# Mutants of a minibinder against ribosomal protein S3AE

Target, ribosomal protein S3AE (possibly a single domain): MWSQAHIHRYAASMNPPVKIRNPCPPGACDCERERLEAEDADRRILKLTRDAEITLLERLGRVESLEDLQHMQRRIFEQLGVRIEIAPGFNEVRTMRGISIVVEKKTGLCRKTRKLVASAIRSALEARPQIVYQLLNANDLLRDA

Starting binder: MSEAERVEQEKRWLREDIAEDLSIMRTYARQYPLDPEIVRELEELEREFPIVERRNDLEELRRMDERARELLDEAFEEAIRLAQ

All structures and outcomes here are computed by a prediction model, and none is measured in an experiment.

## Isoleucine in place of Met25, alanine in place of Tyr32

According to the structural model, these two binder mutations increase binding. Position 25, in helix 1, makes no steady contact before or after, while the new loop residue Ala32 only grazes target Val18. The pose shifts: binder Arg6 forms a salt bridge with target Glu67, Asp21 hydrogen-bonds to target Gln79, and Tyr28 rests on target Val18. The gain may come from this repositioning, though neither mutation can be credited alone. This mutant becomes the reference.

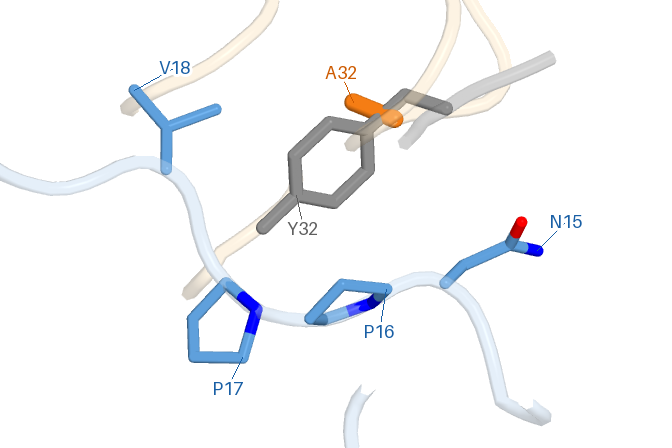
Alanine in place of Tyr32 near target Pro17 and Val18, with the old side chain gray, the new one orange and target residues blue. The close-ups each come from a single predicted structure, whose polar contacts are dashed; the text goes by what most predictions agree on, which may be fewer bonds.

## Leucine in place of Phe76

Looking at leucine in place of Phe76, the predicted binding verdict is unfavorable. This helix 3 position keeps target Leu46 and Lys47 but trades target Ile20 for Arg44. Binder Trp13 gains a hydrogen bond to target Asp68, among other new contacts, while the Arg6 and Asp21 links just acquired disappear. Those losses may outweigh the gains, and the reference stays.

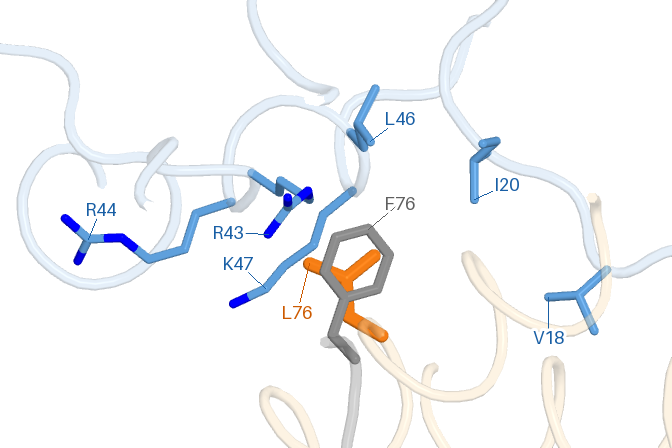
Leucine in place of Phe76, with target Ile20, Arg44, Leu46 and Lys47.

## Methionine in place of Phe76

Assuming the binder acquires methionine in place of Phe76, the complex is expected to be far less stable. The model finds no reliable pose. Methionine is hydrophobic too, but its flexible chain may be a poor substitute for the ring against target Ile20, Leu46 and Lys47.

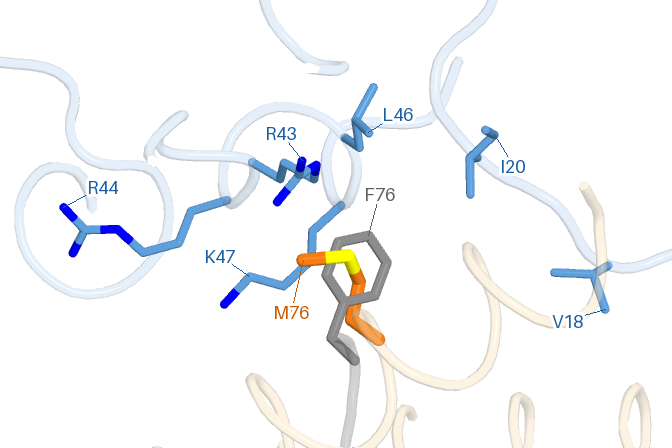
Methionine in place of Phe76, with target Ile20, Leu46 and Lys47.

## Arginine in place of Asp73

With arginine in place of Asp73, the binder's predicted hold tightens greatly. Asp73, in helix 3, forms a salt bridge with target Lys47, whereas the arginine has no steady partner. The binder settles differently, losing the Arg6 bridge but pairing Glu16 and Asp17 with target Arg59 and hydrogen-bonding Trp13 to target Asp68. Giving up the Lys47 bridge plausibly frees helix 1 to find a better fit. This mutant is the new reference.

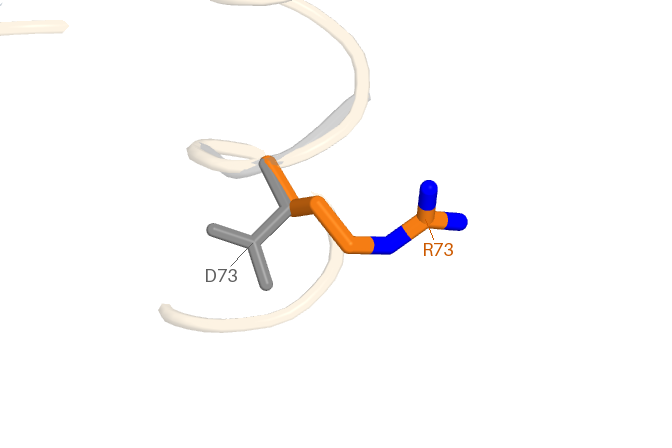
Arginine in place of Asp73, with the old binder laid onto the new pose and no target residue close enough to draw.

## Alanine in place of Ser23, lysine in place of Glu53

The binder bearing these mutations is predicted to stick about as well as the reference. Neither position, in helices 1 and 2 respectively, touches the target steadily before or after, which may explain why even a charge reversal is tolerated. Binder Ala32 sits more closely on target Val18, but the pair is not kept.

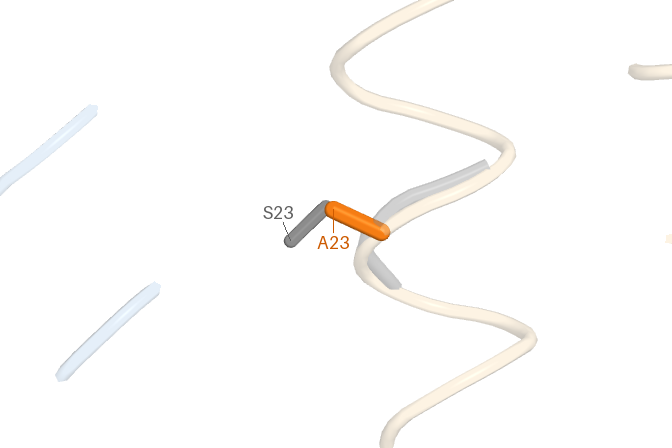
Alanine in place of Ser23, with no target residue close enough to draw.

## Asparagine in place of Met1, tyrosine in place of Gln31, aspartate in place of Phe76

According to the structural model, these mutations sharply decrease binding. Position 1 loses a faint touch on target Glu67, and position 31 moves from target Lys19 to Pro16 and Val18. Asp76 forms a salt bridge with target Lys47 but gives up the ring's packing on target Arg43, Arg44 and Leu46. In the shifted pose, binder Asp17 and Glu20 lose target Arg59. Lost hydrophobic packing is one plausible cause.

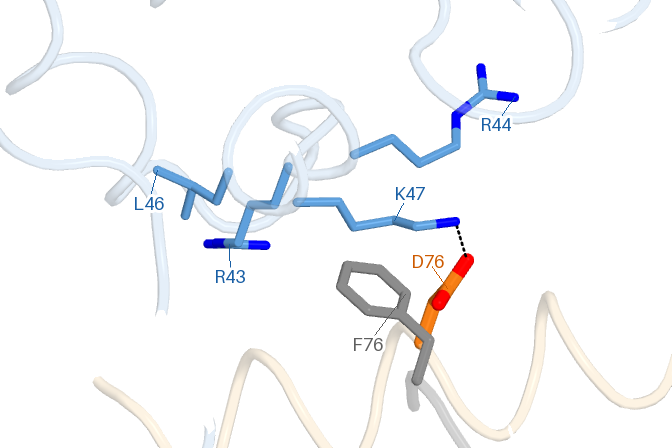
Aspartate in place of Phe76, with target Arg43, Arg44, Leu46 and Lys47.

## Threonine in place of Asp21, proline in place of Ile80

Looking at this pair, the predicted verdict is strongly unfavorable. Binder Asp21 bridges to target Arg75 and hydrogen-bonds to target Gln79; neutral threonine offers only a hydrogen bond to Arg75. Position 80 leaves target Leu46 for target Met1, Trp2 and His6 as the pose shifts. The missing charge, a proline distorting helix 3, or both could be responsible.

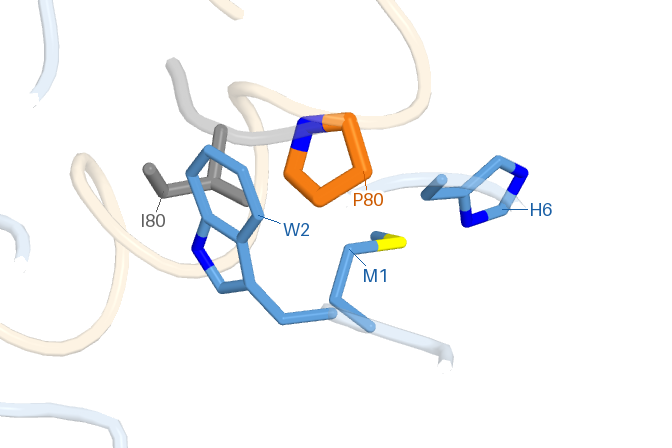
Proline in place of Ile80 near target Met1, Trp2 and His6, with the old binder laid onto the new pose.

## Tyrosine in place of Gln9

Assuming the binder acquires tyrosine in place of Gln9, the modelled complex is much less stable. The glutamine, in helix 1, hydrogen-bonds to target Ser65 and lies against target Glu67, while the bulkier ring merely brushes target Glu64 and Ser65. Binder Arg6 and Arg12 gain salt bridges, but Asp17 and Glu20 lose theirs to target Arg59, apparently a poor exchange.

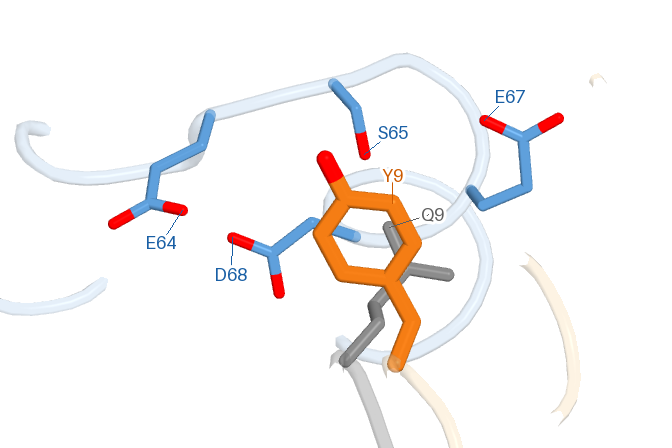
Tyrosine in place of Gln9, with target Glu64, Ser65 and Glu67.

## Glutamine in place of Asp17, asparagine in place of Glu20

With these two amides, the predicted hold loosens greatly, and no dependable pose emerges. In the reference, both helix 1 acids pair with target Arg59 and Arg75, and Asp17 also hydrogen-bonds to target His71. Amides can still form hydrogen bonds, so the result suggests that negative charge matters here.

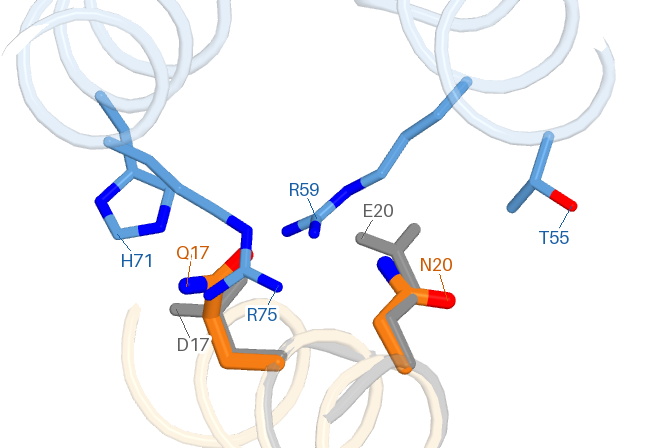
Glutamine in place of Asp17 and asparagine in place of Glu20, laid onto the earlier pose beside target Arg59, His71 and Arg75.

## Arginine in place of Glu20

The binder bearing arginine in place of Glu20 is predicted to stick far worse than the reference. The new side chain still lies on target Thr55, but the bridges to target Arg59 and Arg75 are gone, and binder Asp17 loses Arg59 too. This lone mutation supports the need for an acid at position 20, where a positive charge probably meets repulsion.

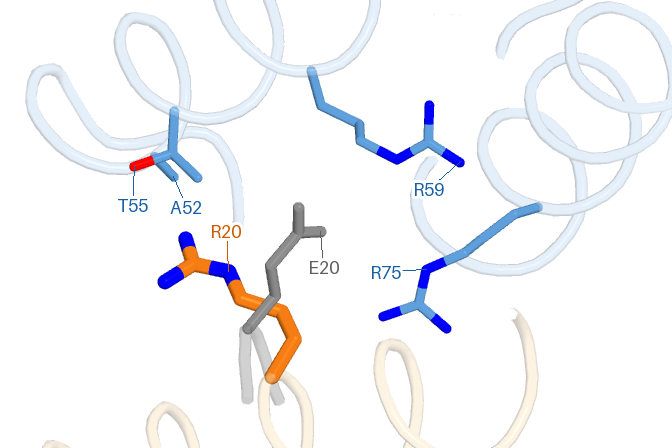
Arginine in place of Glu20, with target Thr55, Arg59 and Arg75.

## Arginine in place of Glu20, serine in place of Asp21

According to the structural model, this combination greatly decreases binding and leaves the pose unresolved. Besides reversing the charge at position 20, it removes the binder carboxylate that links target Arg75 and Gln79. The arginine already fares badly alone, so serine's share is uncertain.

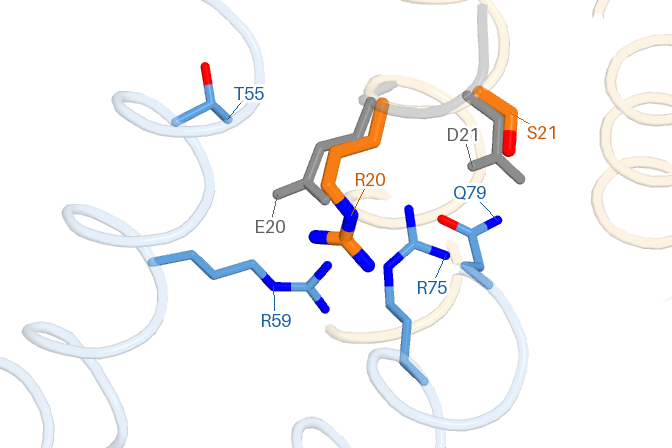
Arginine in place of Glu20 and serine in place of Asp21, laid onto the earlier pose beside target Arg59, Arg75 and Gln79.

## Methionine in place of Gln9, leucine in place of Trp13, glutamine in place of Phe76

Looking at these three mutations, the predicted verdict is heavily unfavorable, with no trustworthy pose. Binder Trp13 normally lies across target Glu67, Asp68 and His71 and hydrogen-bonds to Asp68; leucine has neither its breadth nor its donor. Position 9 also loses its polar amide and position 76 its hydrophobic ring, so the causes cannot be separated.

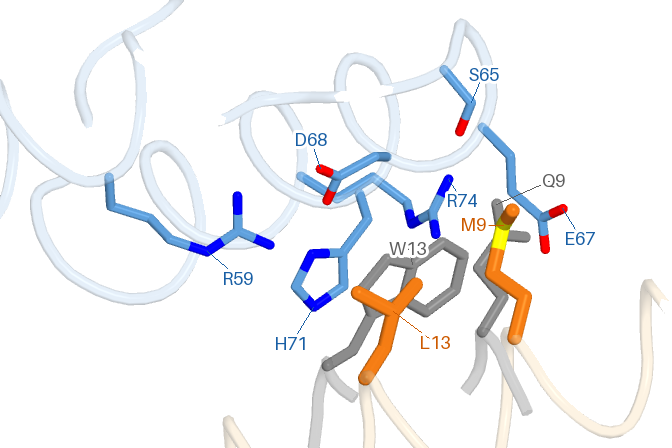
Leucine in place of Trp13 and methionine in place of Gln9, with target Ser65, Glu67, Asp68 and His71.

## Serine in place of Asp17, tyrosine in place of Phe76

Assuming the binder acquires both mutations, the complex is predicted to be far less stable, and the model cannot place the binder with confidence. Serine lacks the charge to pair with target Arg59 and Arg75, while tyrosine adds a hydroxyl to the ring beside target Leu46. The lost acid is a plausible cause, but tyrosine is not tested alone.

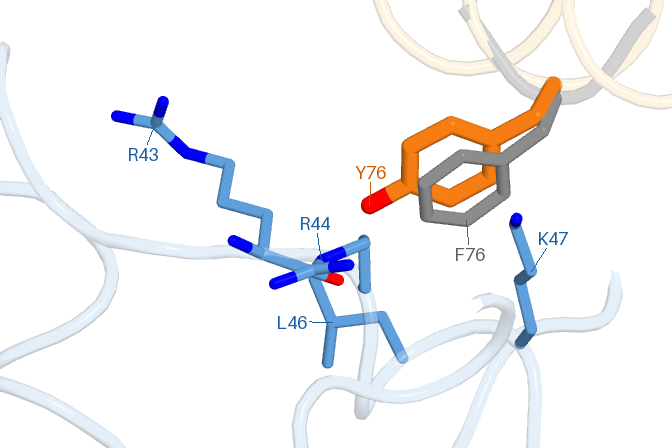
Tyrosine in place of Phe76, laid onto the earlier pose beside target Arg43, Arg44, Leu46 and Lys47.

## Proline in place of Leu72

With proline in place of Leu72, the modelled hold loosens sharply. Leucine only skims target Gln79, and proline skims target Gln79 and Lys47. Yet the pose shifts, and binder Asp17 and Glu20 lose target Arg59. Proline lacks the backbone hydrogen-bond donor a helix needs, so it probably acts by disturbing helix 3.

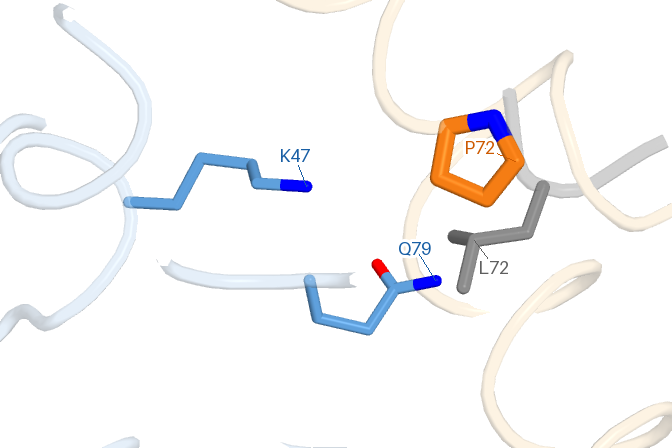
Proline in place of Leu72, with target Lys47 and Gln79.

## Threonine in place of Trp13, tyrosine in place of Glu20

The binder bearing this pair is expected to stick much worse than the reference. Thr13 retains only target His71. Tyr20 packs against target Ala52, Thr55 and Leu56 and hydrogen-bonds to the Ala52 backbone, but cannot form salt bridges. As the pose shifts, binder Glu16 and Asp17 also lose target Arg59. The new packing seems unable to replace the charge pairs and the tryptophan ring.

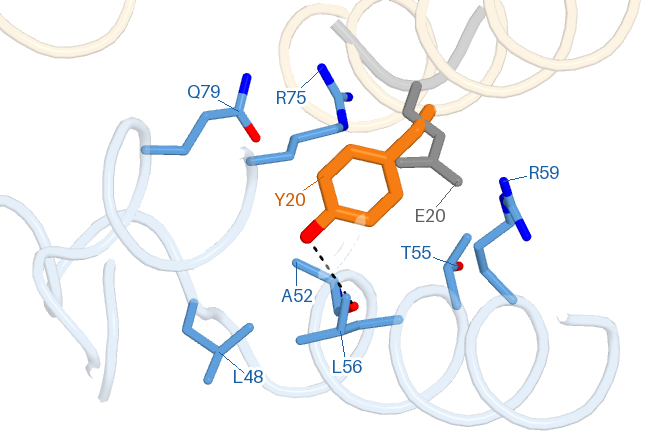
Tyrosine in place of Glu20, with target Ala52, Thr55, Leu56 and Arg59.

## Phenylalanine in place of Gln31, tyrosine in place of Ala32, leucine in place of Phe76

According to the structural model, these mutations increase binding. Phe31, at the end of helix 1, keeps target Lys19 and adds target Ile20. The restored Tyr32 packs against target Ala11 and Ile20, while Leu76 retains only target Leu46 and Lys47. In the shifted pose, binder Tyr28 also reaches Ile20, and binder Ile24 meets target Lys47 and Ala52.

An aromatic cluster around target Ile20 plausibly explains the gain, although no mutation is isolated. Leu76 alone scores worse in an earlier reference, and Tyr32 has no steady contact at the start, so context appears to matter. All three mutations are carried forward.

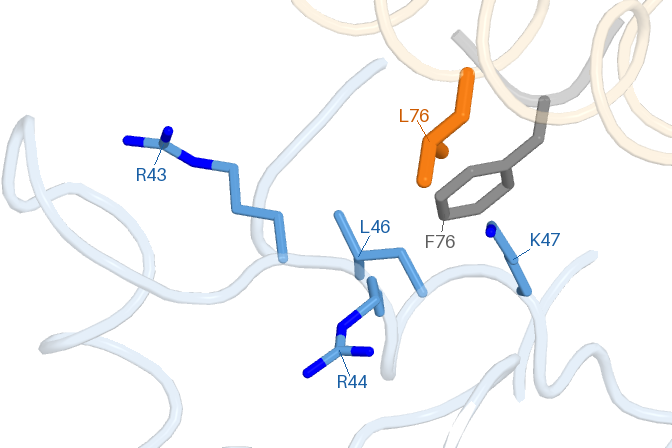
Leucine in place of Phe76, with target Arg43, Arg44, Leu46 and Lys47.

## Alanine in place of Pro33

Looking at alanine in place of Pro33, the predicted verdict is roughly neutral. Neither residue at this loop position contacts the target steadily, and the loop seems not to depend on proline's rigidity. The reference keeps Pro33.

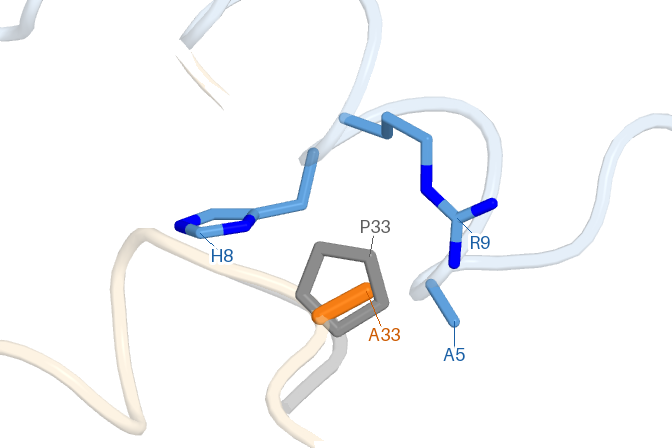
Alanine in place of Pro33, with target Ala5, His8 and Arg9.

## Glutamine in place of Met1, histidine in place of Phe31

Assuming the binder acquires this pair, the predicted complex is far less stable and has no well-defined pose. Binder Met1 hardly touches target Glu67, whereas Phe31 covers target Lys19 and Ile20. The smaller, more polar histidine ring is therefore the likelier cause, though it is not tested alone.

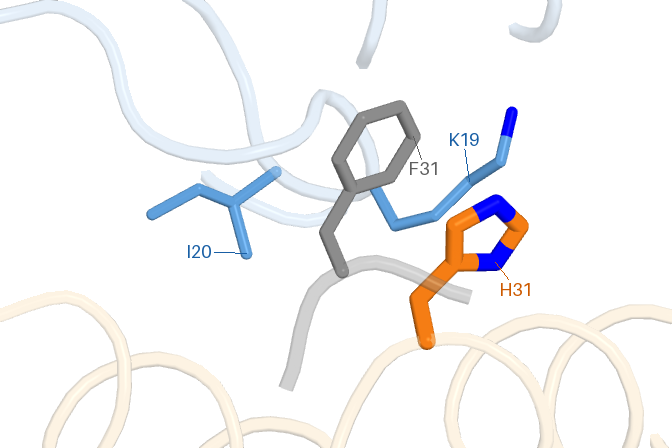
Histidine in place of Phe31, with target Lys19 and Ile20.

## Arginine in place of Trp13, lysine in place of Asp17, histidine in place of Tyr32

With these mutations, the predicted hold loosens greatly, and no convincing pose is found. They remove the ring on target His71, put a positive charge where an acid faced target Arg59 and Arg75, and shrink the ring on target Ala11 and Ile20. Any of these could contribute.

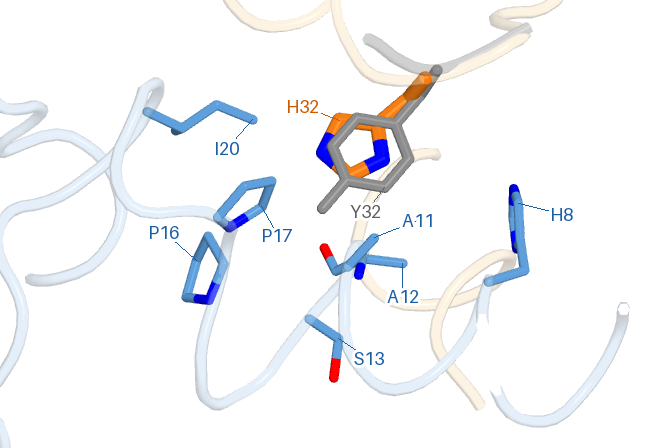
Histidine in place of Tyr32, laid onto the earlier pose near target Ala11 and Ile20.

## What the predictions favor for this target

The best design overall carries Ile25, Phe31, Arg73 and Leu76, with Tyr32 back as it began. It has a confidently modelled interface and is predicted to bind far better than the starting binder.

Final binder: MSEAERVEQEKRWLREDIAEDLSIIRTYARFYPLDPEIVRELEELEREFPIVERRNDLEELRRMDERARELLREALEEAIRLAQ

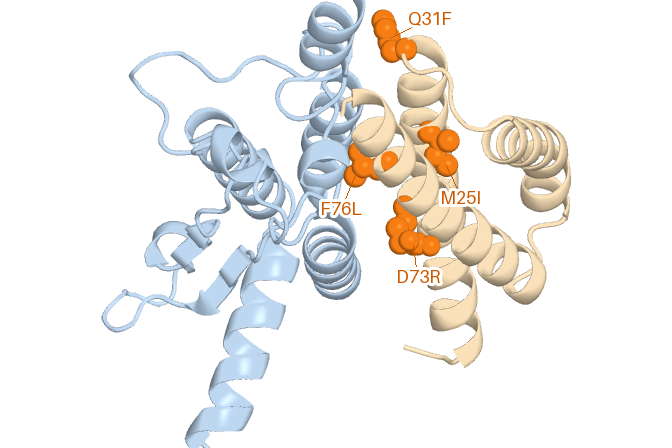
The whole final complex, with the target pale blue, the binder pale orange and side chains that differ from the start as orange spheres.

The predictions favor an acidic face on binder helix 1. Glu16, Asp17 and Glu20 pair with target Arg59, while Asp17, Glu20 and Asp21 pair with target Arg75. Nearby, they favor a broad ring with a hydrogen-bond donor at position 13, facing target Glu67, Asp68 and His71, and glutamine over tyrosine at position 9.

The rest of the interface is largely hydrophobic. Binder Tyr28, Phe31 and Tyr32 surround target Ile20, while Ile24, Leu72, Leu76 and Ile80 cover the patch around target Leu46 and Lys47. Position 76 suits phenylalanine or leucine, depending on its surroundings, but methionine fares badly. Arginine is favored over aspartate at position 73, apparently through its effect on the pose.

The predictions argue against neutralizing or reversing the helix 1 acids, replacing Trp13, making positions 31 or 76 polar, and putting proline in helix 3, although several of these warnings rest on combined mutations. Positions 23, 33 and 53 tolerate the changes tried.